# Editing an antibody Fv against a Hungatella hathewayi lysozyme

The target is a lysozyme from Hungatella hathewayi, possibly a single domain of it: MNPEILRGTWERTETGIWKFRQTGGAYAVSRWGMVDGLWYYFDGEGRMLTGWQYINHQWYYLCTVEDTKIKINLKEGAMATGWHFDSAYQAWFYLGTDGAMAVGQREIDGKRYYFNPESDGTKGALQKEEEIL

The starting binder is a 220-residue antibody Fv: VH: EVQLQESGPSLVKPSQTLSLTCSVTGDSSTIFVWSWIRKFPGNKLEYMGYILLDGDTYYHPSLKSRISITRDTSKNQYYLQLNSVTTEDTATYYCASTGFKVWGAGTTVTVSS VL: DIVLTQSPATLSVTPGDSVSLSCRASQSVSAFLHWYQQKSHESPRLLIKYASYSVSGIPSRFSGSGSGTDFTLSINSVETEDFGMYFCQQLYKVPTTFGGGTKLEIK

The predicted pose of the binder on its target:
């Protein structure tokens, strides 16, 4: 594992898109990067991605500007971990500690959960919860 | 299967508070979001808001000053409270489950003096 | 709020006809659009989720298409039980909003 802590400055384009200029002068591109303890993803043009993103065959949720208006401590673009409610899907999702969206059966805090594994428009959506006793 | 049923008064006077109950029966292990929706005369549907399993709520901005959605998980009941009603609040009120897959039968409320 | 405009307001058909109902959004809603049927004295019934995905228990004669601003619900060979109101709903932005409906009636 290679920790990808970035050092540099955030820059905002005229269209409102964030980029991260590293201390060596180059933008972060086509990569994950950790800034101030939070993970961000930059595409091939150096743009910080937001929302649901499919990266290296895994789904991630990257905080949107709308999310920051609802919850004060969220940072735009930051990778979500843990439980996420998505109002567009009207559903709960679980993002692992690595940010990857859970599918199928998962055991979390003594409960069994089933997240939709099917690509039917709601992949990853929580379908069922049961106590494990 | 899961079933939802709305209950409450069919007639409410202007300026009073409308209080409705959504009762859930059957297997609720698949429900994580409870929504309230109303249908006005003339077939216009309006989303009012939701309550989540963890207690978080969302309210339509036009209703935010006078709506409250609450729950009693021990009774599997979900509540709508709408303050300071007017005749424009006359509608059929529905509760709906996760993903809008299951709806209650609806309860018609008339606001009239 | 995102406005959904459904057309036509009323569609008169003979059983066996194939029909298309339109829903147009005032701005892009991507694929976050649901279709519902509501018969007289009944609650809404979800027919199609996320523009084009089938719902368990719904006859295969119902299908959906479109993305962005223009969406279509198609009914192949209308049956007598299909008459009633049809609504679209966008879920892309809160508050979720509904179209004004299309009445499908017997000719």

The site on the target combines strand residues F85, Q90, A91, W92, Q127, K128 and E129 with loop residues S87, A88, Y89, S119, D120, G121, T122, A125 and L126. At the start, the heavy chain lies against target F85, Q90, W92 and the stretch from L126 to E129, while the light chain covers target A88, Y89 and the loop from D120 to T122. Residues are numbered sequentially along each chain, not by an antibody scheme.

All structures and binding effects here come from computation, and none has been measured. Each candidate is compared with the parent sequence, meaning the best design up to that point.

## Light-chain L91Y

Light-chain L91, in CDR-L3, rests against target A88. What happens when a larger, aromatic tyrosine takes its place?

The edit is predicted to be tolerated, with no clear change, and the parent sequence stays. Y91 keeps the contact with A88 and also reaches target Q90, but the salt bridge between light-chain K49 and target D120 disappears. The gain and the loss may cancel.

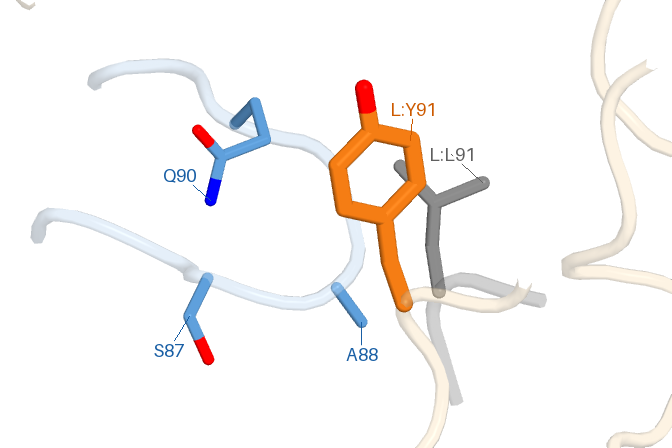
Light-chain L91Y is shown near target S87, A88 and Q90, with the old side chain in gray, the new one in orange and the target's residues in blue. These views use one predicted model apiece and draw its polar contacts as dashes; the text goes by what most predictions agree on, which may be fewer bonds.

## Light-chain Y53F

In CDR-L2, light-chain Y53 lies against target D120 and G121. Does it matter if phenylalanine replaces it, removing only the hydroxyl?

Losing the hydroxyl is predicted to be tolerated, and the parent sequence is unchanged. F53 touches the same residues, which suggests that the ring provides the useful contact. Glycine has no side chain, so a flat ring can sit close to the backbone at G121.

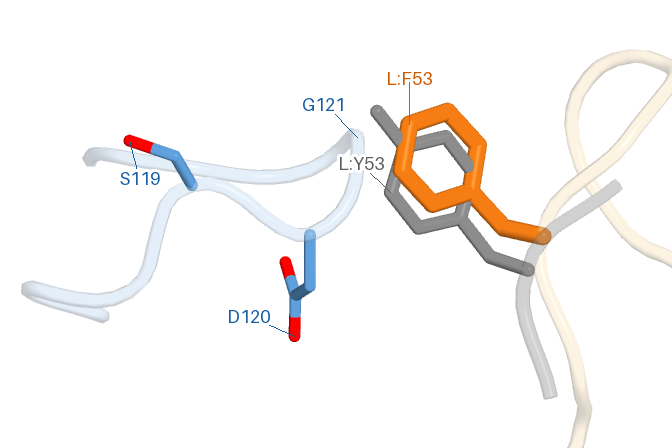
Light-chain Y53F is shown beside target S119, D120 and G121.

## Heavy-chain F32K

Heavy-chain F32, in CDR-H1, spans target L126, Q127, K128 and E129. How does a flexible, positively charged lysine fare here?

It is predicted to be severely damaging, and F32 is retained. The candidate cannot be placed on the target with confidence, so its contacts are unknown. Lysine could in principle pair with E129, but it lacks a broad nonpolar face and would bring its charge close to target K128. Either drawback could contribute.

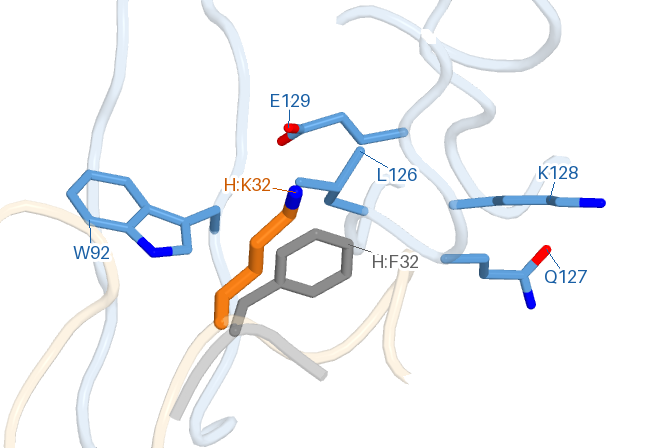
Heavy-chain F32K, laid onto the parent sequence's pose, is shown with target W92, L126, Q127, K128 and E129.

## Heavy-chain F100H

Heavy-chain F100, in CDR-H3, presses against target Q90. What follows from changing it to histidine, a smaller and more polar ring?

This edit is predicted to be damaging and is set aside. No reliable binding pose emerges. Although Q90 is polar, its methylene groups and flat amide can lie against a nonpolar ring, and histidine may provide that surface less well.

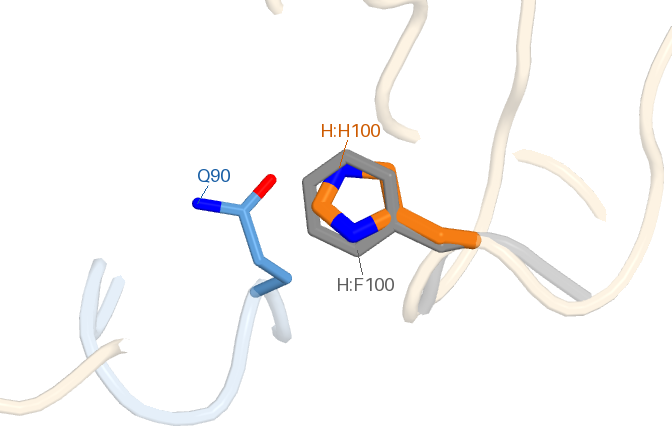
Heavy-chain F100H is shown with target Q90.

## Heavy-chain G99Q

The neighboring residue, heavy-chain G99, only grazes target Q90. What does adding a glutamine side chain do?

The addition is predicted to be advantageous, and this candidate becomes the parent sequence. Q99 now packs against Q90. It probably fills space that glycine leaves empty, with an amide suited to a partly polar surface.

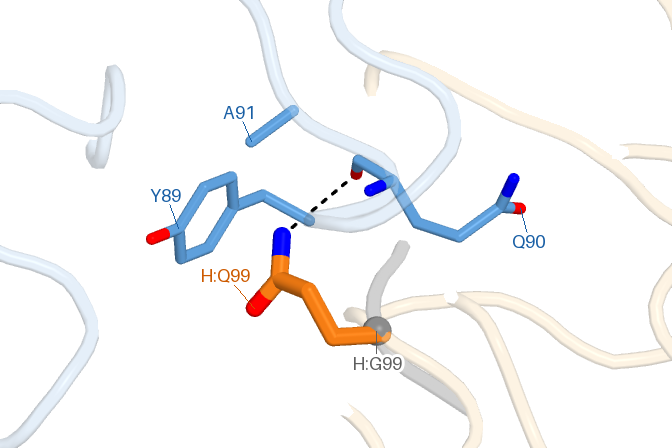
Heavy-chain G99Q is shown near target Y89, Q90 and A91.

## Light-chain F32S

Light-chain F32, in CDR-L1, covers target A88 and Y89. How does the design respond to a small, polar serine there?

Serine is predicted to be highly damaging, so the parent sequence keeps its phenylalanine. The modelled complex is too uncertain to give new contacts. An alanine methyl group and a tyrosine ring make a natural surface for nonpolar packing, and serine is probably too short and polar to cover it.

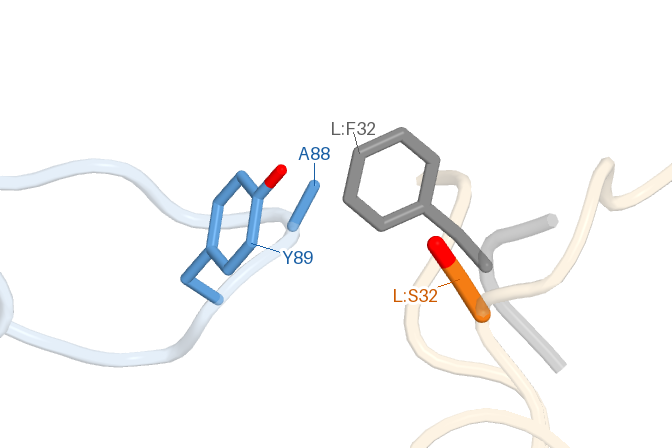
Light-chain F32S is shown beside target A88 and Y89.

## Light-chain Y53T

Light-chain Y53 still sits against target D120 and G121. What if it becomes threonine, which has a hydroxyl but no ring?

The change is predicted to be strongly damaging and is not carried forward. It leaves no dependable pose. Taken with Y53F, the result suggests that this position needs the ring's reach and flat surface, which a hydroxyl on a short, branched side chain cannot replace.

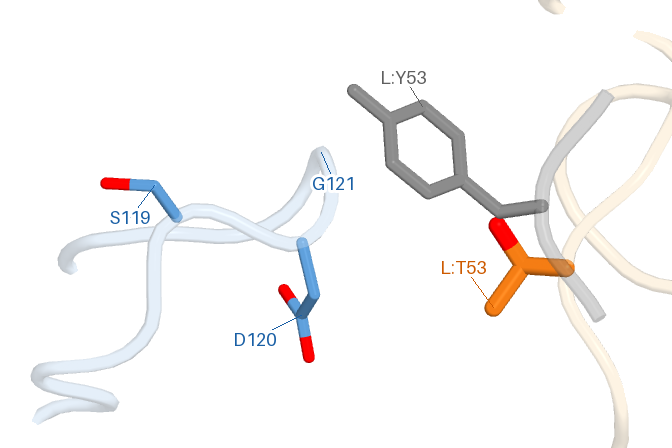
Light-chain Y53T is shown with target S119, D120 and G121.

## Light-chain T96F

Light-chain T96, in CDR-L3, has no consistent contact with the target. What comes of putting a bulky phenylalanine here?

The larger residue is predicted to be advantageous and joins heavy-chain G99Q in the parent sequence. F96 packs against target S87 and Q90. Elsewhere, light-chain Y50 gains a hydrogen bond to the backbone of target A88. The ring seems to bridge a gap that threonine cannot, perhaps settling the light chain more snugly against this loop.

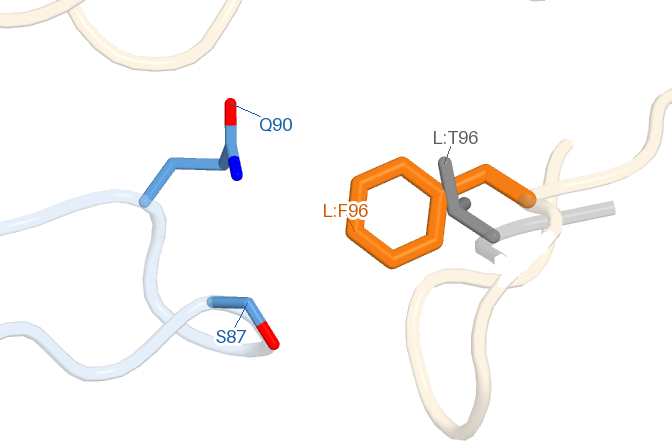
Light-chain T96F is shown near target S87 and Q90.

## Heavy-chain Q99G

In the current parent sequence, heavy-chain Q99 packs against target Q90 and forms a hydrogen bond to its backbone. What is the effect of returning to glycine with light-chain F96 present?

The reversal is predicted to be damaging, and Q99 stays. G99 makes only a glancing contact with Q90, without the hydrogen bond. Glutamine therefore appears to contribute with either threonine or phenylalanine at light-chain position 96, even though F96 also touches Q90.

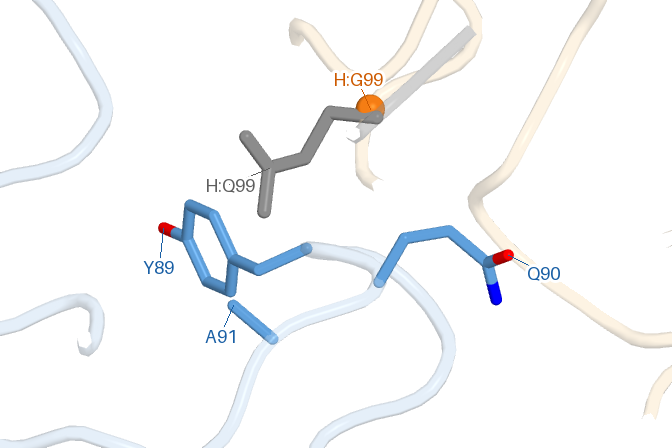
Heavy-chain Q99G is shown with target Y89, Q90 and A91.

## Heavy-chain L53N

Heavy-chain L53, in CDR-H2, just brushes target E129. How does asparagine, similar in size but polar, compare?

Asparagine is predicted to be advantageous, and the parent sequence takes it up alongside the earlier accepted edits. N53 forms a hydrogen bond with target W92. The likely benefit is that a nonpolar side chain doing little beside a charged residue gives way to an amide with a specific partner.

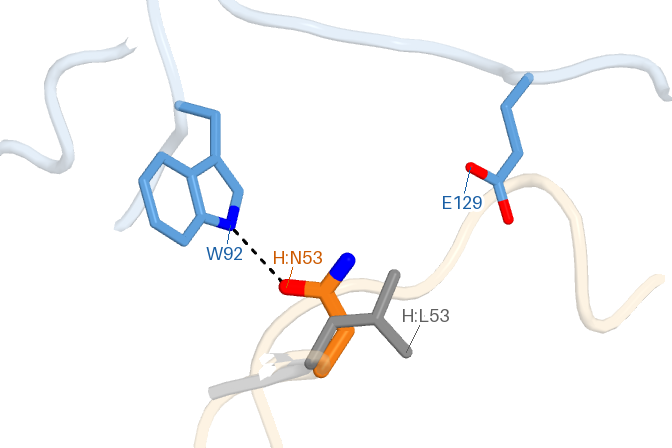
Heavy-chain L53N is shown near target W92 and E129.

## Light-chain V94L

Light-chain V94, in CDR-L3, makes only marginal contact with target S87. Does the longer leucine make a difference?

The edit is predicted to be tolerated, with no clear gain, so V94 remains. L94 does pack against S87. A small polar serine may offer too little nonpolar surface for the added contact to matter.

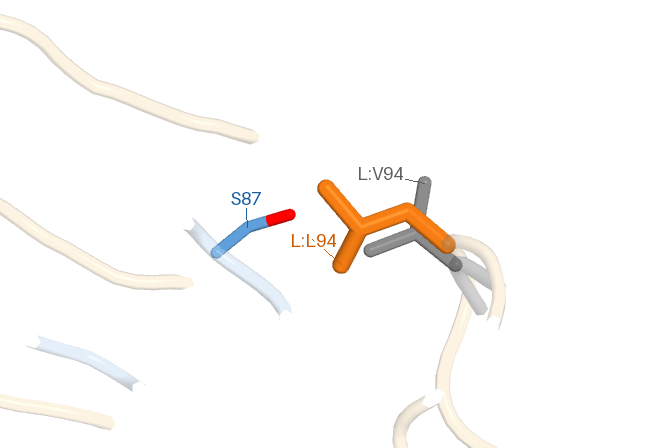
Light-chain V94L is shown beside target S87.

## Heavy-chain D54N

Heavy-chain D54, in CDR-H2, leans on target W92. What happens when asparagine removes its charge while keeping its shape?

Neutralizing this residue is predicted to be tolerated, and the parent sequence stands. N54 rests against W92 as aspartate does, so the contact seems to depend little on the negative charge.

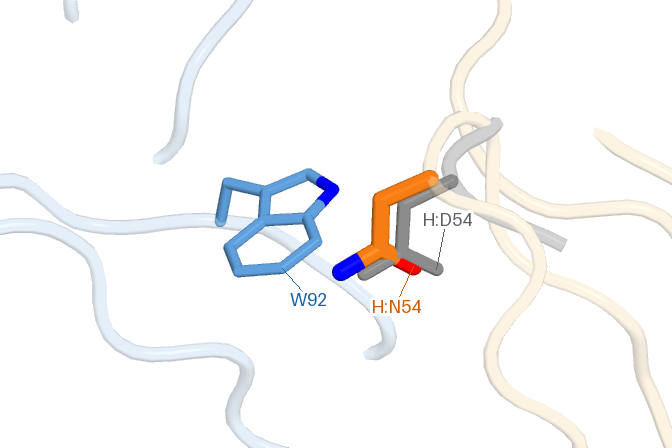
Heavy-chain D54N is shown with target W92.

## Heavy-chain L52N

Heavy-chain L52, also in CDR-H2, now contacts target F85 and W92. What does the leucine-to-asparagine exchange do at this position?

Here it is predicted to be severely damaging, and L52 is kept. N52 still touches F85 but loses W92. Leucine probably suits these aromatic neighbors, whereas an amide would give up hydrogen bonds to water with little in return. The same exchange thus has opposite predicted effects at adjacent positions, apparently because L52 packs closely and L53 hardly does.

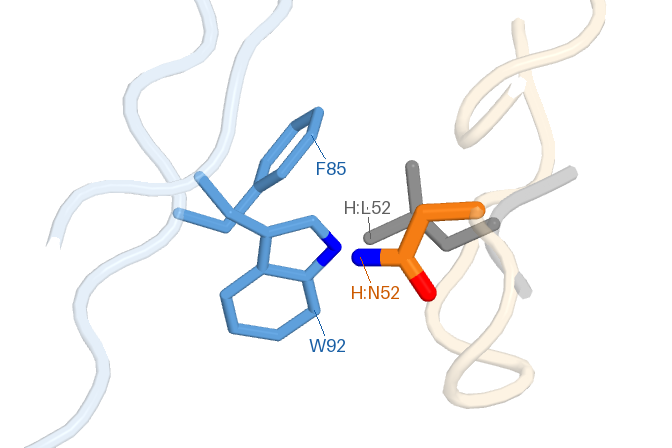
Heavy-chain L52N is shown near target F85 and W92.

## Heavy-chain F32H

Heavy-chain F32 now reaches target W92 as well as L126, Q127, K128 and E129. How does histidine, which keeps a flat ring, perform in its place?

Histidine is predicted to be damaging, so the parent sequence does not change. H32 holds on to W92 and L126 but loses Q127 through E129. Heavy-chain S29 also loses its backbone-to-backbone hydrogen bond with target E129, and heavy-chain T30 no longer touches target K128.

Phenylalanine may hold CDR-H1 against this whole strand. The milder penalty than for lysine fits a ring preserving some packing, although those candidates come from different parent sequences.

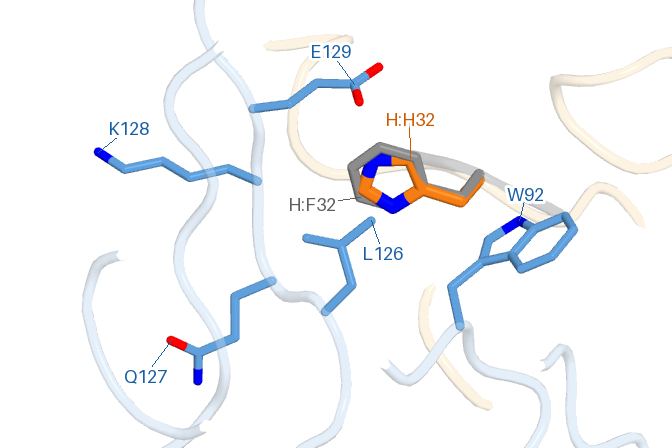
Heavy-chain F32H is shown with target W92, L126, Q127, K128 and E129.

## The resulting design

The best design overall carries heavy-chain L53N/G99Q and light-chain T96F. It is predicted to be much better than the starting Fv, and its interface is modelled with confidence.

Its sequence is: VH: EVQLQESGPSLVKPSQTLSLTCSVTGDSSTIFVWSWIRKFPGNKLEYMGYILNDGDTYYHPSLKSRISITRDTSKNQYYLQLNSVTTEDTATYYCASTQFKVWGAGTTVTVSS VL: DIVLTQSPATLSVTPGDSVSLSCRASQSVSAFLHWYQQKSHESPRLLIKYASYSVSGIPSRFSGSGSGTDFTLSINSVETEDFGMYFCQQLYKVPFTFGGGTKLEIK

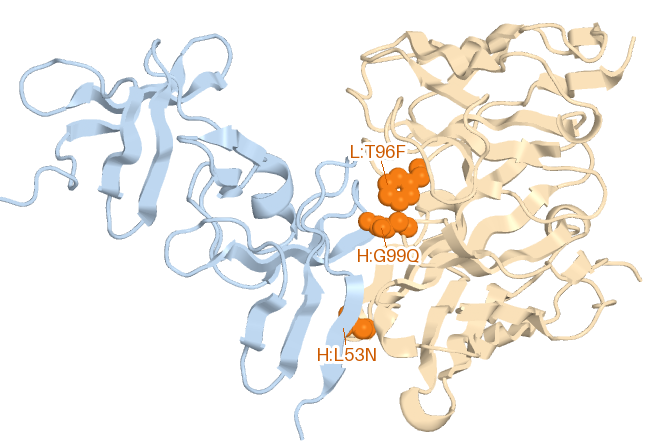
The whole final complex is shown with the target in pale blue, the binder in pale orange and the side chains that differ from the start as orange spheres.

## What does this target want from a binder?

The predictions favor broad, largely nonpolar side chains at the main packing positions. Heavy-chain F32 covers target W92 and L126 through E129, heavy-chain L52 meets F85 and W92, and heavy-chain F100 lies against Q90. Light-chain F32 covers target A88 and Y89, while either tyrosine or phenylalanine at light-chain position 53 suits D120 and G121.

Where the starting binder hardly reaches the target, the predictions favor a side chain matched to its neighbor: heavy-chain Q99 for packing and backbone hydrogen bonding at target Q90, light-chain F96 against S87 and Q90, and heavy-chain N53 as a hydrogen-bond partner for W92. Extra bulk at light-chain positions 91 and 94, or removing the charge at heavy-chain position 54, brings no clear predicted gain.

The edits to avoid, by these predictions, put a smaller, more polar or charged residue at one of the main packing positions. Even histidine falls short of phenylalanine at heavy-chain positions 32 and 100.